The target is the guanine nucleotide exchange factor MSS4 from Hemiptera: MTEESTIDVKINFNHLITEEKNKHTVYCTKCPSKILPSTMGKYLSIEFNLPHMSQKKNCEAVECELLTDYWMVPDMYMFDNIGFSKTVESGIKYLICADCEIGPIGWYDDNTKQSYVALSRVKHAEDS

The starting design is an 85-residue minibinder: MKKIIEEIKKLLEEIAKDPEVKKIIEKDPENYGEIFTVSAEELIELYKNDLEFKKKMHELQVKIEEDPLIKLYWKLLRLVRKAAQ

In silico complex, binder last:
């Protein structure tokens, strides 16, 4: 129905995905923080409304952006570095950079214990 | 390694000195007691070799919401993980 009237958005992420996993290490966009090693996230297409990014750990922005591309991370210890907002609704927290607190970079579901890092809100780079 | 251990020691000292943080820790000794009563070296060893302790530290990473402690704890956990690698 709503292909979003564009197909370009999905194509922009294909180079980051290998065998359904993140090909490259995931970094914060604002600071050098390493968030997730390569291969630790599984690509998932799912719709979720995230508030616009700010440097407040409570993610106080009122306006949201609907994002559909995520690295799903099933266990907390797969992250190198991650922070959490306060609970925003029953069972949901936002992910933030633990070092600089920019976010939301994703969301966390306490019912399933799974985290979802938005591809468009992080940096992907080789880790030598 | 020595630098990371020094950072962990400094952070544990900072946590122990802060009266607001101390109040938070004392409210929940079940969650915080094992973490804030051991040396930096013991904390690293427990994280590395005790799977239940490791799991508890990561569960607390998500559960903790008390402002003065939150960022200090996340930094502590990140350093401990790095030292345990």

The target site combines nonpolar and aromatic side chains, including Met76, Tyr77, Phe84 and Tyr108, with exposed loop backbone, the acidic Asp80 and Asp99, and the basic Lys86 and Lys93. The binder meets it with its fifth and sixth helices and the loop between them. Every structure and every shift in binding here is computed, not measured. All changes are made to the binder, each time on the best design so far.

Would Pro68Lys make the binder hold the target any differently from the starting design?

Yes, it is predicted to bind far more strongly. Neither residue at this position in helix 6 keeps a contact with the target. Nearby, however, binder Asp67 and Ile70 now rest against target Lys86, and binder Lys71 against target Glu101, although a few other contacts lapse. Proline restricts the backbone, so removing it may let the helix settle more favorably. Lys68 is carried forward.

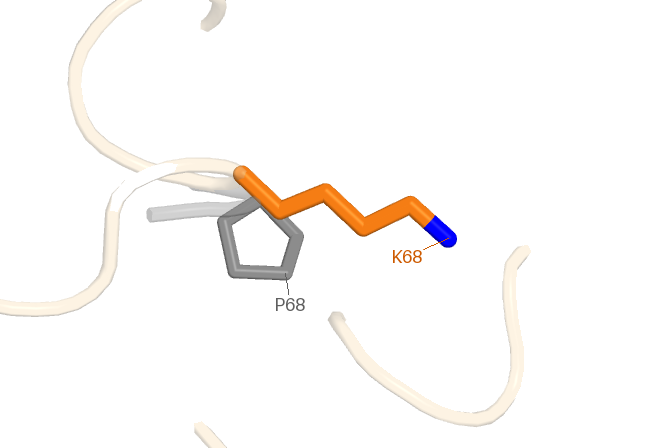
Pro68Lys, with the old binder laid onto the new pose, the old side chain in gray and the new in orange; target residues, otherwise blue, are too distant to be drawn. The close-ups each come from a single predicted structure, whose polar contacts are dashed; the text counts only contacts that most of the models share.

Do Ile64Val and Arg81Lys together compromise binding relative to the best design so far?

Yes, predicted binding falls sharply. Binder Ile64 only grazes target Lys86 and Lys93, and valine loses even that. Binder Lys81 keeps arginine's salt bridge to target Asp80 but not its packing there, and binder Glu65 loses its hydrogen bonds to target Thr87. Either change could be responsible, and neither is kept.

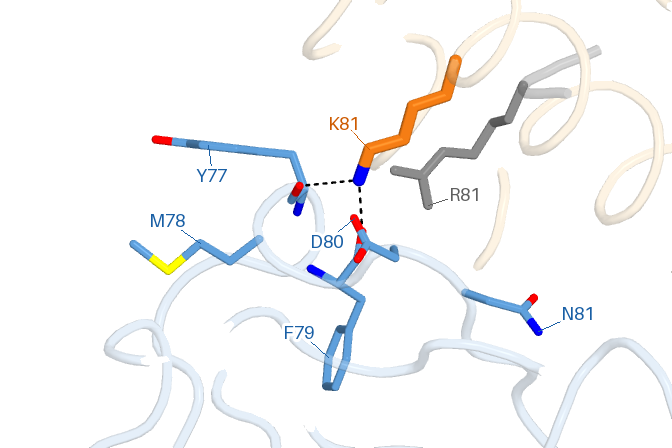
Arg81Lys beside target Tyr77, Phe79, Asp80 and Asn81.

Is the candidate with Val62Thr and Asp67Glu a poorer binder?

No, it is predicted to be about equivalent. Threonine, similar in shape to valine, sits against the same target Met76, Phe84, Lys93 and Tyr108, with an added backbone hydrogen bond to Lys93. Binder Glu67 repeats aspartate's salt bridge to target Lys86. These conservative changes largely preserve the contacts, and the best design so far stands.

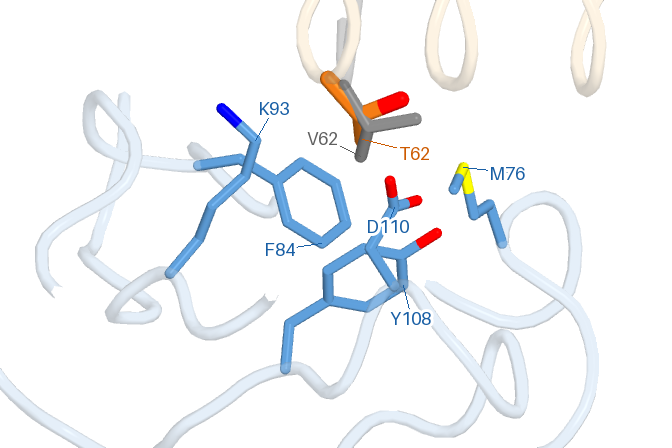
Val62Thr among target Met76, Phe84, Lys93 and Tyr108.

How does binding shift, if at all, when Val62Thr comes with Glu66Asp?

It shifts far upward in the prediction. Binder Thr62 keeps valine's packing partners, and loop position 66 has no lasting target contact with either acid. The gains lie elsewhere: binder Lys54 hydrogen-bonds to the backbone of target Tyr77 and Phe79, and binder Lys55 meets target Asp75, although binder Lys71 leaves target Glu101. Since the previous candidate also has Thr62, Asp66 may matter, alone or with it, but the local contacts do not explain how. Both changes are carried forward.

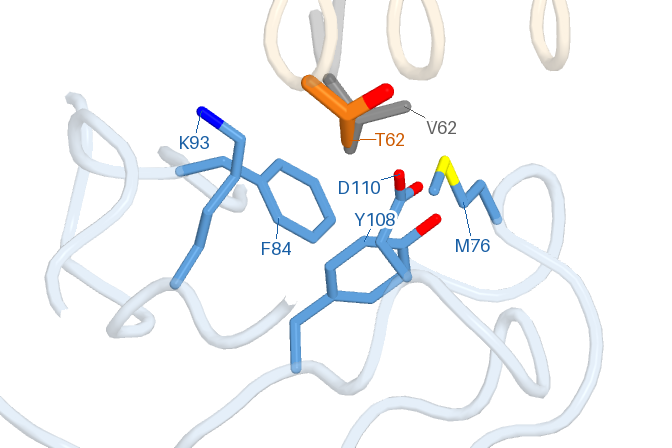
Val62Thr with target Met76, Phe84, Lys93, Tyr108 and Asp110.

Would Trp74Phe leave the binder binding any differently?

Yes, it is expected to bind more weakly. Binder Trp74, in helix 6, lies across target Gly83, Phe84, Ile96, Ala98 and Glu101 and hydrogen-bonds to the Phe84 backbone. Phenylalanine is smaller and has no ring NH to donate, and it loses both that bond and the packing on Phe84 and Ile96. These losses probably contribute, as may the loss of binder Lys54's bonds to the target backbone. Trp74 stays.

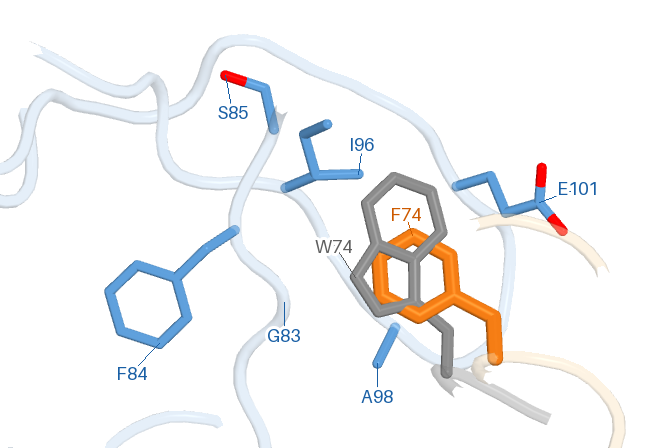
Trp74Phe beside target Gly83, Phe84, Ile96, Ala98 and Glu101.

Do His58Leu and Ile64Glu compromise binding?

Yes, severely, according to the prediction. In helix 5, binder position 58 trades contact with target Met76 for Tyr77. In the loop, Glu64 replaces isoleucine's backbone hydrogen bond to target Lys93 with a salt bridge and also bonds to target Thr87. But the binder shifts on the target, and its Lys54 loses its hydrogen bonds. The new contacts may come at the expense of the wider fit, and the pair is dropped.

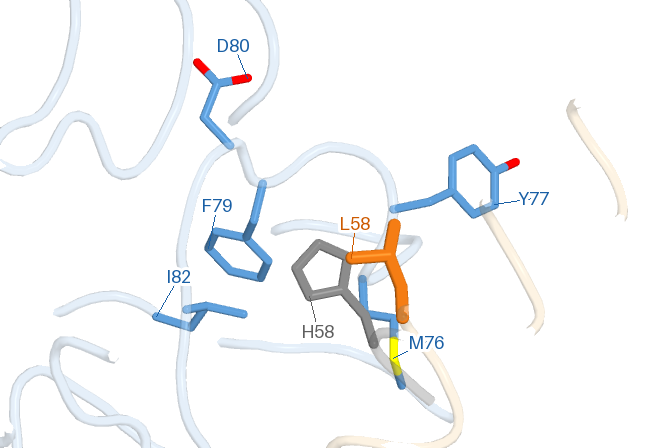
His58Leu near target Met76, Tyr77, Phe79 and Ile82.

Is the candidate with Leu51Tyr and Trp74Phe a poorer binder than the best design so far?

Yes, it is modelled as poorer. Binder Leu51 in helix 5 rests on target Tyr77, whereas the larger tyrosine only brushes target Asp75 and Tyr77. Binder Phe74 again gives up target Phe84 and Ile96. The result resembles that of Trp74Phe alone, so tyrosine shows no sign of compensating, and neither change is kept.

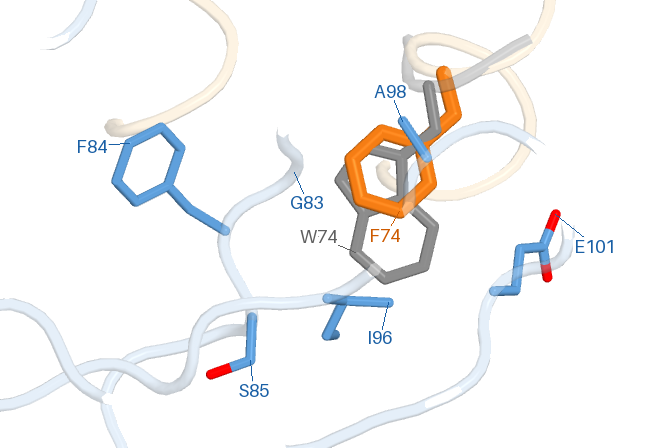
Trp74Phe with target Gly83, Phe84, Ser85 and Ile96.

Can you tell me how binding shifts, if at all, with Arg81Lys alone?

Predicted binding shifts steeply downward. In the best design so far, binder Arg81 in helix 6 hydrogen-bonds to target Asn81 and forms a salt bridge with target Asp99. Lysine leaves both for target Asp80, and binder Lys54 also loses its hydrogen bonds. The charge is unchanged, which suggests that what counts is which partners the side chain reaches. Arg81 stays.

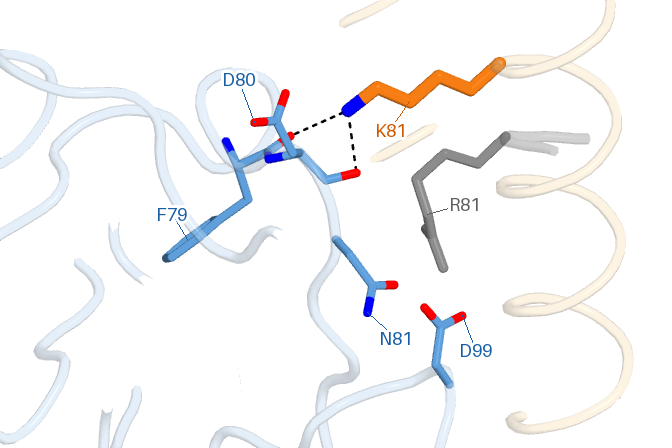
Arg81Lys near target Phe79, Asp80, Asn81 and Asp99.

Would Asp67His with Leu77Val make any difference to binding?

Yes, computed binding is far weaker. Binder Asp67 pairs with the positive charge of target Lys86, while histidine lacks the negative charge and turns to target Glu101. Farther along helix 6, Val77 loses leucine's faint contact with target Ile82, and the binder as a whole shifts. The lost salt bridge is a plausible cause, though the two changes are not separated. Both are discarded.

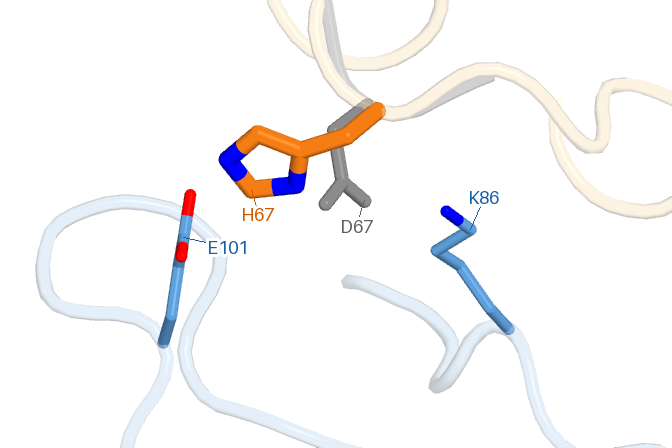
Asp67His with target Lys86 and Glu101, the old binder laid onto the new pose.

Does combining Thr62Val with Trp74Phe compromise binding?

Yes, the predicted loss is large. Binder Val62 keeps threonine's packing partners and adds a backbone hydrogen bond to target Lys93. Binder Phe74 loses the hydrogen bond to target Phe84 and, this time, the contacts with target Ala98 and Glu101. The drop exceeds that of Trp74Phe alone, hinting that Thr62 helps in this setting, though its contacts do not show why. Neither change is kept.

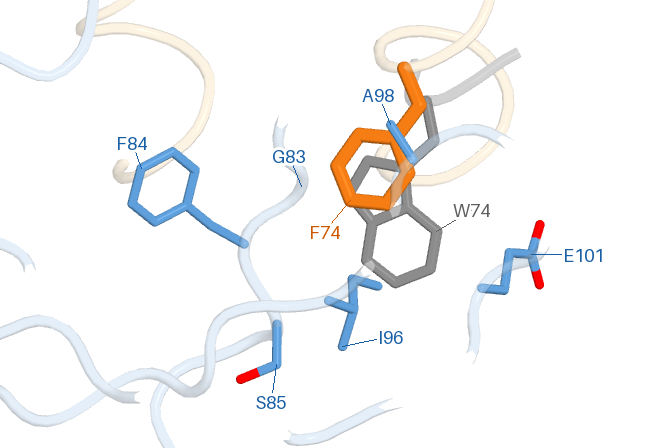
Trp74Phe among target Phe84, Ile96, Ala98 and Glu101.

Is the candidate with Glu65Gln and Arg81Met a poorer binder?

Yes, it is predicted to be much poorer. In the binder's loop, Gln65 keeps a hydrogen bond to the backbone of target Thr87 but loses glutamate's bond to that side chain and its salt bridge to target Lys93. Binder Met81 leans on target Asp80 in place of arginine's polar links to target Asn81 and Asp99. Each change removes a charge pair, so both may contribute, and both are dropped.

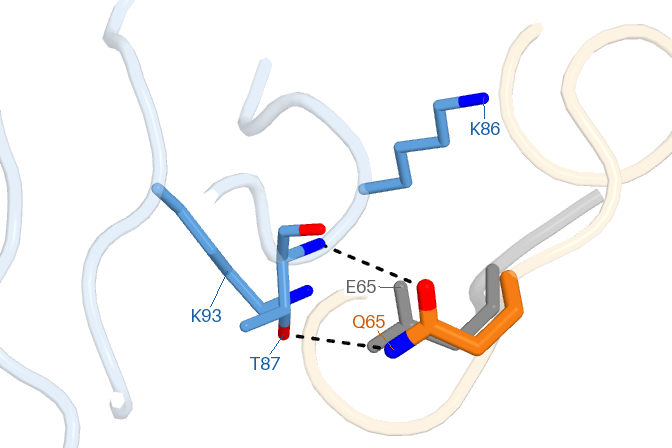
Glu65Gln beside target Lys86, Thr87 and Lys93.

How does binding shift, if at all, with His58Tyr and Asp67Glu?

It is predicted to shift upward. Where binder His58 touches only target Met76, tyrosine spreads across target Met76, Phe79 and Ile82 and hydrogen-bonds to the backbone of target Asp80. A larger ring tipped with a hydroxyl seems well suited to this mix of nonpolar surface and exposed backbone. Binder Glu67 keeps the salt bridge to target Lys86, binder Lys71 regains one to target Glu101, and binder Arg78 bonds to the backbone of target Ala98. The contacts point toward Tyr58, but it is not tested alone. Both changes are carried forward.

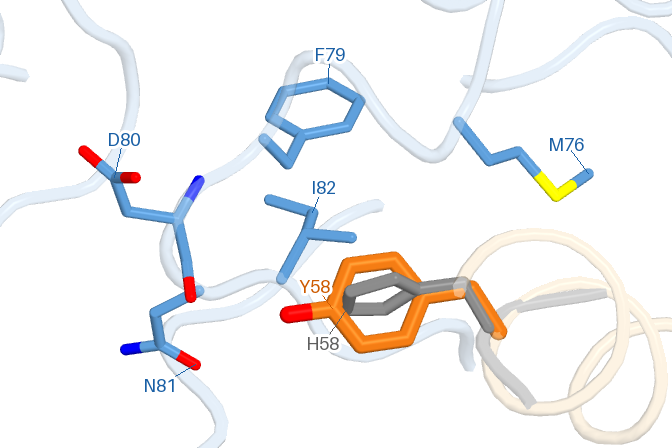
His58Tyr among target Met76, Phe79, Asp80 and Ile82.

Would Arg81Lys with Ala84Asn bind any differently from the best design so far?

No, predicted binding is essentially the same. Here binder Lys81 keeps arginine's links to target Asn81 and Asp99, while binder position 84 holds no contact before or after. Some contacts move elsewhere, with binder Tyr58 losing target Phe79 and Asp80. Lysine may be tolerable when it reaches arginine's partners, but whether Asn84 or the preceding changes allow that is unclear. The pair is not adopted.

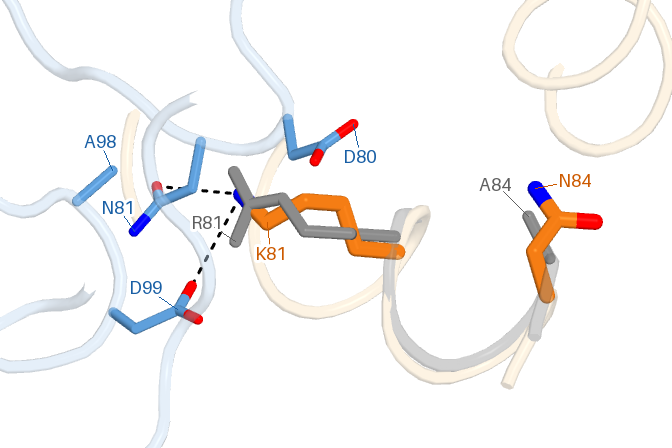
Arg81Lys and Ala84Asn with target Asp80, Asn81, Ala98 and Asp99.

Does Ile64Glu on its own compromise binding?

Yes, it greatly weakens modelled binding. Binder Glu64 again swaps a backbone hydrogen bond to target Lys93 for a salt bridge and bonds to target Thr87. Again the binder shifts, with its Leu51 leaving target Tyr77 and its Lys54 losing its hydrogen bonds. Binder Glu65 already engages target Thr87 and Lys93, so a second acid drawn to them may pull the interface out of place. Ile64 stays.

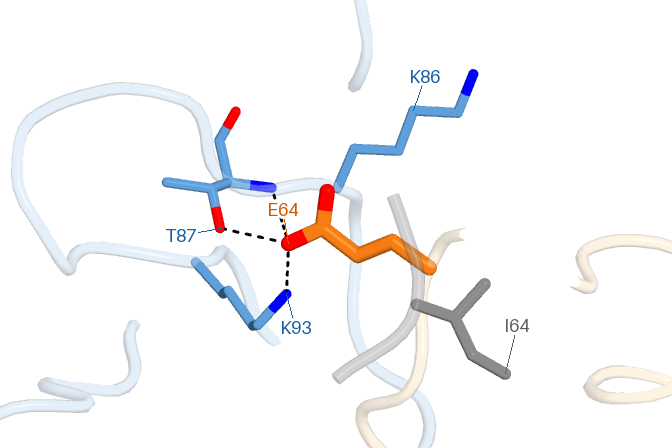
Ile64Glu beside target Lys86, Thr87 and Lys93.

Is the candidate with Thr62Tyr and Leu77Phe a poorer binder?

Yes, far poorer in the prediction. Beforehand, binder Thr62 nestles against target Phe84, Lys93 and Tyr108, and binder Leu77 skims target Ile82. The candidate cannot be placed reliably on the target, so there are no new contacts to interpret. Crowding by the two rings is only a possibility. Neither is kept.

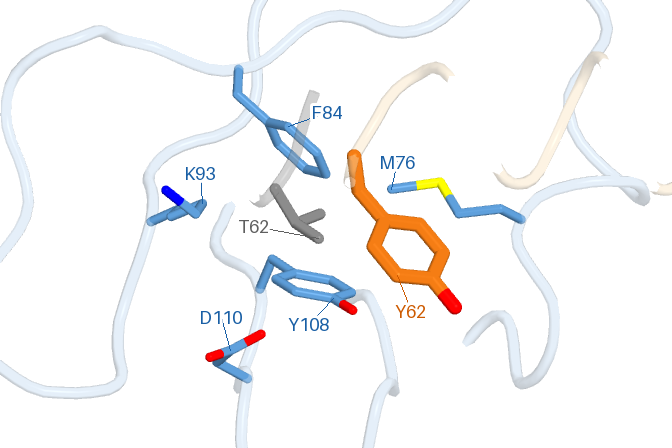
Thr62Tyr with target Met76, Phe84, Lys93 and Tyr108.

Which way, if any, does binding shift with Lys55Arg and Thr62His?

It is computed to shift far downward. Binder Arg55 preserves lysine's salt bridge to target Asp75 and its contact with target Tyr77. Binder His62 still meets target Phe84 and Tyr108, adds Met76, and hydrogen-bonds to Lys93 instead of packing against it. Meanwhile binder Ile64 loses its backbone bond to that lysine, and binder Tyr58 leaves target Phe79. Extra bulk at position 62 may disturb its neighbors, though Arg55 cannot be excluded as a cause. Both changes are dropped.

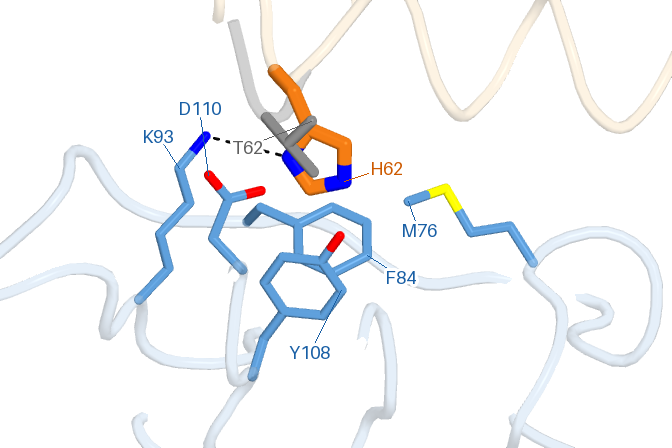
Thr62His among target Met76, Phe84, Lys93 and Tyr108.

Which design comes out best overall?

It carries Pro68Lys, Val62Thr, Glu66Asp, His58Tyr and Asp67Glu, has a confidently modelled interface, and is predicted to bind far better than the start. Its sequence is: MKKIIEEIKKLLEEIAKDPEVKKIIEKDPENYGEIFTVSAEELIELYKNDLEFKKKMYELQTKIEDEKLIKLYWKLLRLVRKAAQ

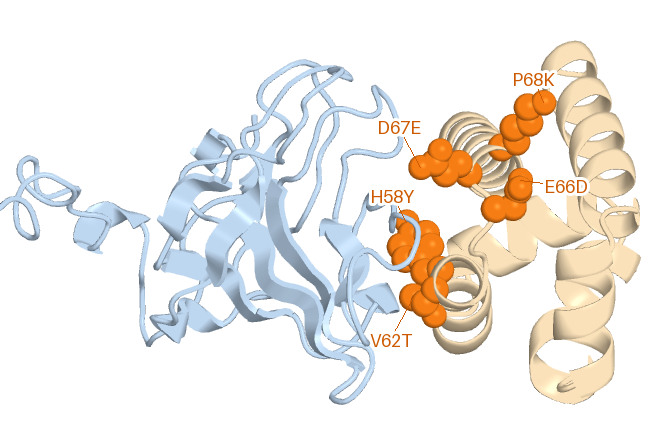
The whole final complex, with the target in pale blue, the binder in pale orange and side chains that differ from the start as orange spheres.

What does this target want from a binder?

The predictions favor aromatic side chains that both pack and hydrogen-bond to the target backbone: Tyr58 against target Met76, Phe79 and Ile82, and Trp74 across target Phe84, Ile96 and Ala98. Between them, they favor a compact residue such as threonine at binder position 62.

Around these, they favor complementary charges. Acids at binder positions 65 and 67 meet target Lys93 and Lys86, while binder Lys55, Lys71 and Arg81 meet target Asp75, Glu101 and Asp99, with arginine more dependable than lysine at 81. Binder Lys54's bonds to the target backbone are missing in many candidates predicted to be weaker. Positions without steady contact count too: lysine is favored over proline at 68, and Asp66 is favored together with Thr62.

The predictions argue against phenylalanine at binder position 74 and glutamate at 64. On the less direct evidence of paired changes, they also argue against bulky rings at 62 and against removing the charges at 65, 67 and 81.